# Pyridoxamine 5'-phosphate oxidase domain: minibinder design notes

The target was the N-terminal domain of a bacterial pyridoxamine 5'-phosphate oxidase, and the chemical problem was a site with two characters. Greasy and aromatic residues (W41, F55, M105, L127) lie close to a scatter of positive charges (K57, K60, R129, K133, R134). A binder has to shelter the first group from water and answer the second, often with neighbouring side chains. All structures and outcomes here were computed; no predicted change in binding was checked by experiment.

Target sequence: MSRRDKIRLTEEEITEFLRSSKTMICVSNGRNGHPHPMPMWFAVDDDNTVYMTTFRKSQKINNLRSDPRVSLLVETGEIYQELKSFLFYTEAEIIDDIDTTVDVMFRISLHRGEVTPDQEKAVKENLQRTAGKRVVMKFPPGKVVSWDHSKLGGVY

The binder was a 71-residue helical minibinder. Helix 1 supplied most of the starting interface, with F16 among the greasy residues and D20 and E23 pairing with R134 and K60. Helix 2 added E33 and E37, paired with K57 and K133. Each trial below was compared with the working design, meaning the best one so far.

Starting design: DDDDDDDIAQIVDDMFIFEDIREILANDDRTEEDEEELRALIAQLKNSKLARELLDYLRDNGADDLIEALR

The two are predicted to dock like this:
């Protein structure tokens, strides 16, 4: 068993890591040859499908219409023994539907701890005004690479 | 109460408007139409609880000319 296999996150650990994280880095393929990384708010389903919303005219949407491939990253840790990462390779599906956009915006707010479920009606009514300028990016499950250096037990 | 829910709903909406502002500022190839939309979005946050954070963001990102929309 390789060292990488020993430090891999389990599915339960991935779910907990994503649930406790508020920002995910979304990297799309820029037309000028530079990767375009952007920190994004997100929601996640029980099957680890990731959802984001973004301004329809954003650079990342232009990139995704040309090439839907993305790398998604969540990471934490300041020292070697604490490094923890979830890296996710998938393809974006762009959904341009106002009801879906409002639903995902609310779910992102829930994920971030900014609202509670009983506030759904008021929040969604207010989001109607902003949602028209946004689209949903849906990221279905794909290839996952993960590591948690705390699993090394202090042995290098 | 319902008033607290309305306050939270407005803050959530304003956070997404702020995200839109960030996205437009990050576009290297902005058109005049994009600049007009950017100024309109900034003005929507003039009386927002997020106005101070937006001011700091604009200053930190070299967009001082847009700060007038918050005054």
């Amino acid at each position: 068993m390789s060292r990488r296999d020993k430090i891999r996150l389990t599915e339960e650990e991935i779910t907990e890591f994503l649930r406790s994280s508020k920002t995910m880095i979304c990297v799309s393929n820029g037309r000028n040859g530079h990767p375009h990384p952007m920190p994004m708010w997100f929601a996640v389903d029980d099957d680890n499908t990731v959802y984001m919303t973004t301004f329809r005219k954003s650079q990342k949407i232009n990139n995704l219409r040309s090439d839907p491939r993305v790398s998604l990253l969540v990471e934490t840790g300041e020292i070697y023994q604490e490094l923890k990462s979830f890296l996710f390779y998938t393809e974006a599906e762009i959904i341009d539907d106002i009801d879906t956009t409002v639903d995902v915006m609310f779910r992102i707010s829930l994920h971030r701890g900014e609202v509670t479920p009983d506030q759904e009606k008021a929040v969604k009514e207010n989001l109607q005004r902003t949602a028209g300028k946004r689209v949903v990016m849906k990221f279905p499950p794909g290839k996952v690479v993960s590591w948690d250096h705390s699993k090394l037990g202090g042995v290098y | 109460d319902d008033d607290d829910d309305d306050d939270i709903a407005q803050i959530v909406d304003d956070m997404f408007i702020f995200e839109d502002i960030r996205e437009i500022l990050a576009n290297d190839d902005r058109t005049e139409e994009d600049e007009e939309e950017l100024r309109a979005l900034i003005a929507q946050l003039k009386n927002s609880k997020l106005a101070r954070e937006l001011l700091d963001y604009l200053r930190d990102n070299g967009a001082d000319d847009l700060i007038e929309a918050l005054r």

Trial 1. The mutations were D20N/L41R, and together they were expected to make little difference, so the working design stayed as it was. D20, on helix 1, had touched the target's F55 and formed a salt bridge with R134; N20 kept F55 and held R134 by a hydrogen bond instead. On helix 2, L41 had only grazed K133, and R41 brought a positive charge close to that lysine. Like charges repel, which may have offset any benefit elsewhere, but the pair was not separated.

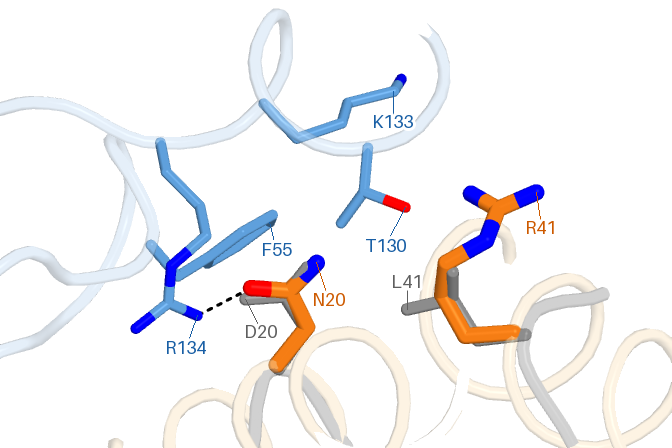
Close-up of D20N/L41R (old side chains gray, new ones orange, target residues blue) with the target's F55, T130, K133 and R134. In every panel, a dashed line is a polar contact in that particular model; a bond that most other predictions lack is treated as absent in the text.

Trial 2. Q10K/M15L/A40E was expected to help a great deal, and all three mutations were carried forward. On helix 1, M15 had touched the target's W41 and E114, while L15 touched W41 alone. K10 stayed at the fringe near N126, as Q10 had, and position 40 on helix 2 had no lasting contact with the target before or after. Nearby, A9 gained A122 and D13 gained L127. These modest shifts don't explain so large a gain, and nothing shows which mutation mattered.

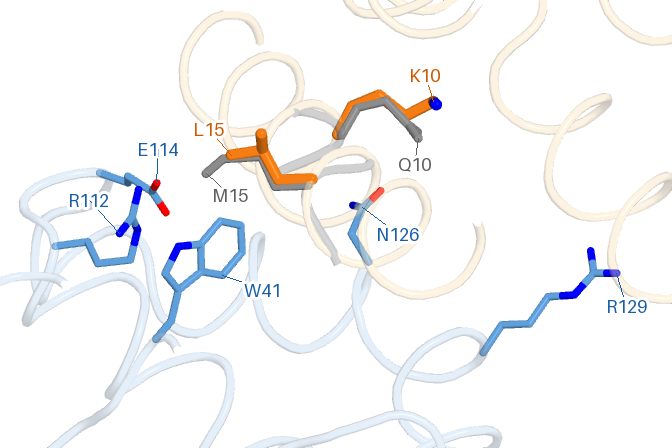
Close-up of M15L and Q10K with the target's W41, R112, E114, N126 and R129.

Trial 3. E19L was expected to hurt badly and was dropped. In the working design E19, on helix 1, formed a salt bridge with the target's R134. L19 lay against W41 instead, while F16 lost its own contact with W41 and D13 lost L127. The likely reason is that an uncharged leucine cannot pair with the arginine, and its new greasy contact did not make up for that.

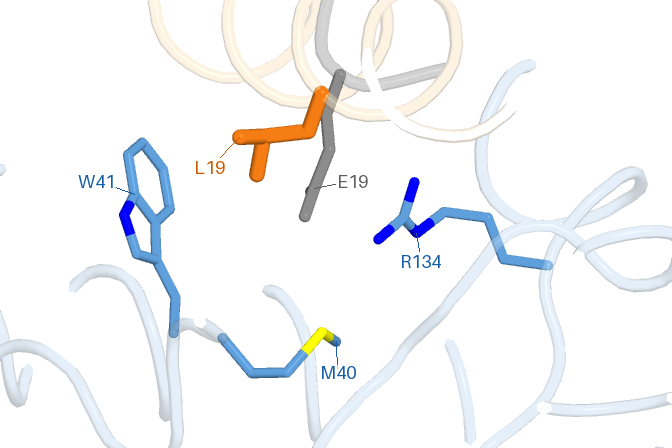
Close-up of E19L with the target's M40, W41 and R134.

Trial 4. With D5N, little change was expected, and the working design kept D5. This residue sits near the start of helix 1, where its side chain hydrogen-bonded to the target's Q119. N5 made the same hydrogen bond. Q119 is polar but uncharged, so it probably has no strong need for a negative partner.

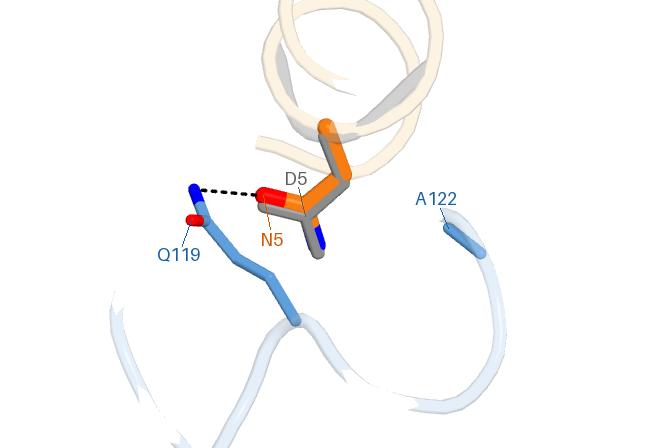
Close-up of D5N with the target's Q119 and A122.

Trial 5. F16N/E19L was expected to hurt badly, and neither mutation was kept. F16, on helix 1, had sat among the target's W41, M105, L127 and R134, with its backbone also hydrogen-bonded to R134; E19 had its salt bridge to the same arginine. The double mutant could not be placed reliably on the target, so it had no contacts to interpret. E19L had already looked harmful alone, which left the share due to F16N open.

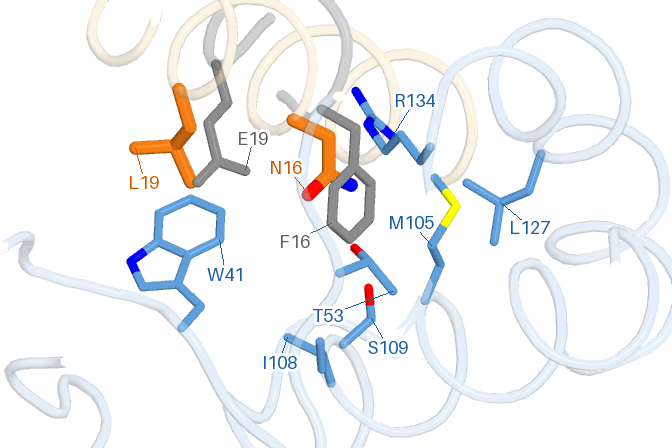
Close-up of F16N/E19L with the target's W41, T53, M105, I108, S109, L127 and R134.

Trial 6. D5Q was expected to hurt, and D5 stayed. The aspartate's hydrogen bond to the target's Q119 gave way to one from the Q5 side chain to the backbone of D118, with Q5 still resting against Q119. Loss of charge alone is a poor explanation, since the equally neutral N5 had made little difference. The extra length of glutamine may be what suited this spot less well.

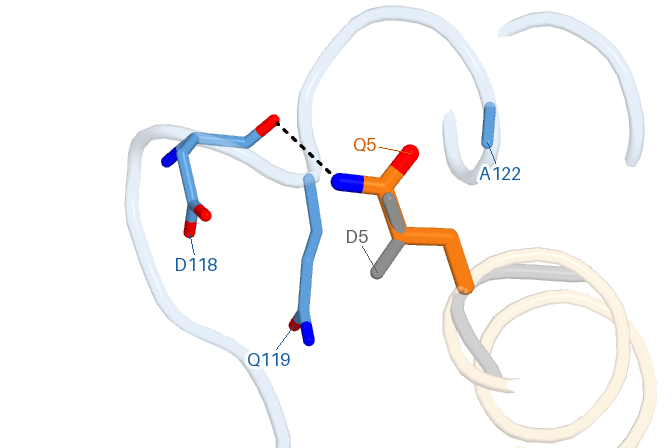
Close-up of D5Q with the target's D118, Q119 and A122.

Trial 7. E37N was expected to hurt and was not adopted. On helix 2, E37 had lain along the target's K133 and formed a salt bridge with it. N37 touched F55 and no longer engaged the lysine. Elsewhere Q44 gained a hydrogen bond to R129, while I8 lost its contact with Q119. The simplest reading is that a neutral side chain gave up a useful charge pairing with K133.

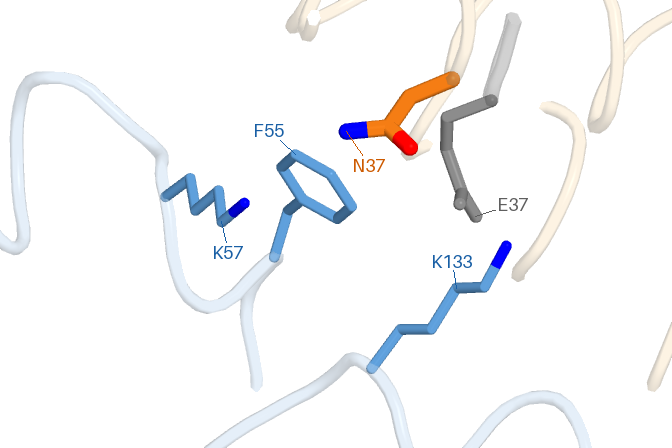
Close-up of E37N with the target's F55, K57 and K133.

Trial 8. F16Q/E37L/L41P was expected to hurt badly, and the working design was unchanged. The three mutations replaced F16 in its greasy surroundings, E37 with its salt bridge to the target's K133, and L41, which by now rested against K133 too. Again the prediction gave no dependable placement. Proline commonly disrupts helices, and position 41 is in one, but the harm cannot be divided among the three.

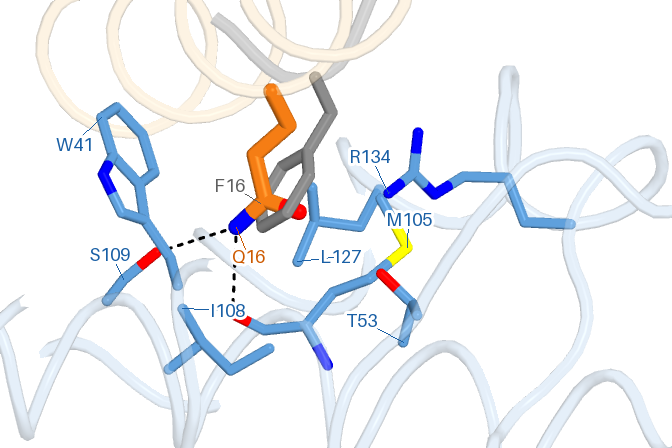
Close-up of F16Q with the target's W41, T53, M105, I108, S109, L127 and R134.

Trial 9. F16N, now made alone, was expected to hurt badly, so F16 remained. This trial isolated the mutation first seen beside E19L. The phenylalanine had touched the target's W41, M105, L127 and R134, and with asparagine there the binder once more had no trustworthy position on the target. A small polar side chain probably cannot replace an aromatic ring among such greasy neighbours.

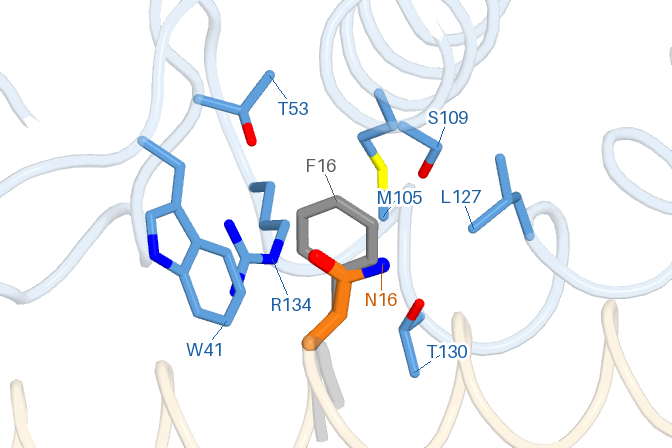
Close-up of F16N with the target's W41, T53, M105, S109, L127, T130 and R134.

Trial 10. L41E was expected to help, and E41 joined the working design. On helix 2, L41 had only rested against the target's K133. E41 kept that contact and added salt bridges to both K133 and R129. D20 gained contact with R134 and Q44 with R129, although E19 lost its salt bridge to R134. A negative side chain between two positive ones is a plausible source of the gain.

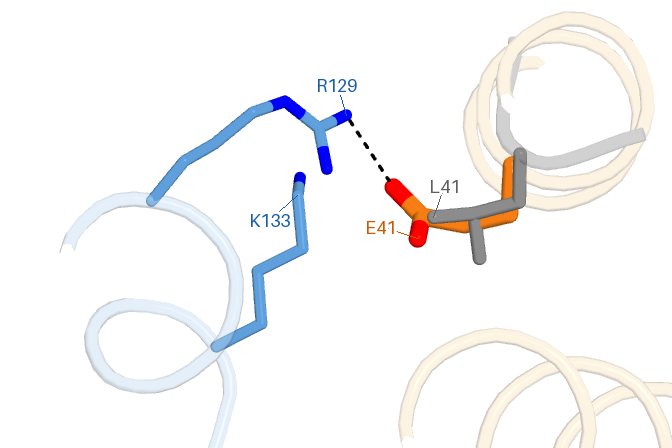
Close-up of L41E with the target's R129 and K133.

Trial 11. F16W was expected to hurt, and the phenylalanine was retained. On paper the tryptophan did more: it touched the target's W41, M105, I108, L127 and R134 and hydrogen-bonded to S109. The backbone hydrogen bond from position 16 to R134 was lost, however, as were contacts from L15 to W41, D13 to L127 and I17 to T130. Perhaps the larger ring system disturbed its neighbours; a longer contact list did not bring a better prediction.

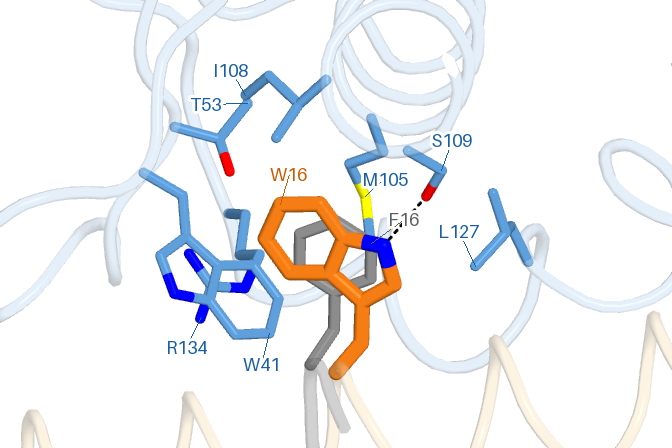
Close-up of F16W with the target's W41, T53, M105, I108, S109, L127 and R134.

Trial 12. D13V/E33W was expected to hurt badly, and both original residues stayed. On helix 1, D13 had touched the target's N126 and L127 and hydrogen-bonded to T130; V13 kept the two contacts but not the hydrogen bond. On helix 2, E33 had a salt bridge with K57, which W33 replaced with contacts to K57 and F55. Both mutations removed a negative charge, and valine cannot hydrogen-bond through its side chain, but which one did the damage is unknown.

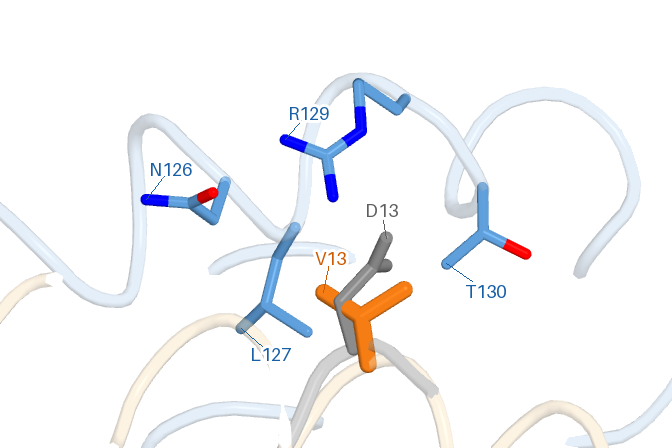
Close-up of D13V with the target's N126, L127, R129 and T130.

Trial 13. E23D was expected to make little difference, and E23 was kept. This helix 1 residue had formed a salt bridge with the target's K60 and touched F55 and S58. D23 held on to K60 and S58, lost F55 and gained a hydrogen bond to T54. Both side chains are negatively charged, which probably explains why either could serve opposite the lysine.

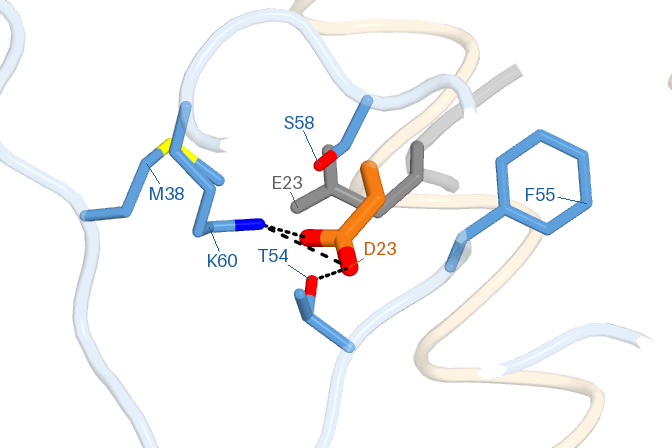
Close-up of E23D with the target's M38, T54, F55, S58 and K60.

Trial 14. D20N returned, this time without L41R and with E41 in place, and was expected to help. It was carried forward. D20 had touched the target's F55 and R134 and formed a salt bridge with R134; N20 kept both contacts and swapped the salt bridge for a hydrogen bond. F16 exchanged its backbone hydrogen bond to R134 for a side-chain contact. Evidently a full charge was not required at position 20, though the contacts don't show why asparagine should be better.

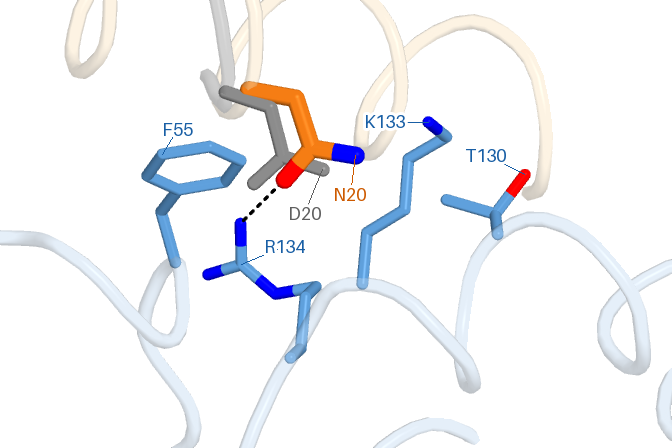
Close-up of D20N with the target's F55, T130, K133 and R134.

Trial 15. D6E/I11Y was expected to help, and both mutations entered the working design. Near the start of helix 1, D6 had only approached the target's A122, whereas E6 hydrogen-bonded to N126. Glutamate's longer side chain may have made that reach possible. Position 11 had no lasting contact with the target as either isoleucine or tyrosine. That makes E6 the easier change to interpret, but the two were never tested apart.

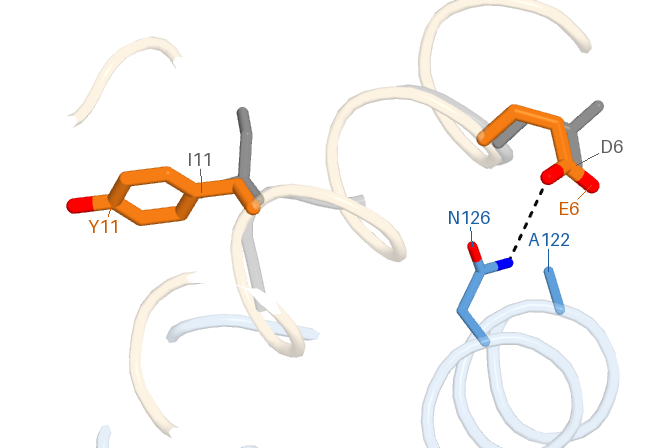
Close-up of D6E/I11Y with the target's A122 and N126.

Trial 16. I8T was expected to change little, and I8 stayed. The isoleucine, near the start of helix 1, had rested against the target's Q119. T8 came only loosely near E114, V115 and Q119, and A9 lost its contact with A122. The small effect suggests that a greasy side chain contributed little beside a polar glutamine.

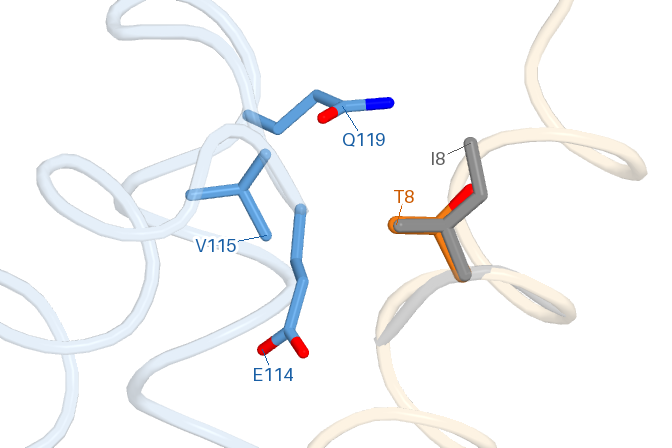
Close-up of I8T with the target's E114, V115 and Q119.

The best design overall was therefore the one reached in trial 15, carrying D6E/Q10K/I11Y/M15L/D20N/A40E/L41E. It was expected to bind far better than the starting design.

Final design: DDDDDEDIAKYVDDLFIFENIREILANDDRTEEDEEELREEIAQLKNSKLARELLDYLRDNGADDLIEALR

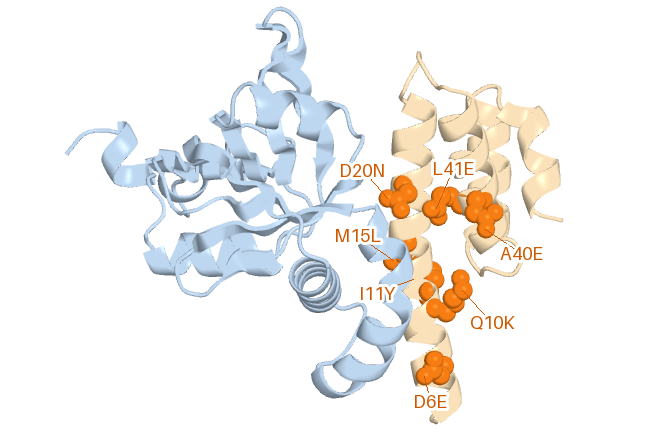
The whole final complex, with the target pale blue, the binder pale orange and the side chains that differ from the start shown as orange spheres.

What this target wants from a binder, as far as the predictions go, is one well-fitted aromatic residue surrounded by polar and acidic ones. Position 16 carries the greasy part of the interface, against the target's W41, M105 and L127. The predictions favor phenylalanine there: asparagine alone looked very harmful, and the larger tryptophan also looked worse.

Around it, acids matched to the target's basic residues are favored. Glutamate is preferred to leucine at position 19, near R134, and to asparagine at position 37, near K133. At position 41 it is preferred to leucine, facing R129 and K133. Position 23 needs a negative charge near K60 in either length, as far as tested. Charge is not always the answer, though: asparagine is favored over aspartate at position 20, and does as well at position 5, where the longer glutamine looks worse. Position 8 tolerates threonine.

Some lessons remain tied together. Q10K/M15L/A40E and D6E/I11Y are supported only as groups, and D13 and E33 are best left alone because their joint replacement looked very harmful. The things to avoid are small polar residues at position 16, greasy replacements for acids that pair with the target's lysines and arginines, and judging a mutation by its number of contacts. Adding positive charge near K133 has no support either, though it was tried only alongside D20N.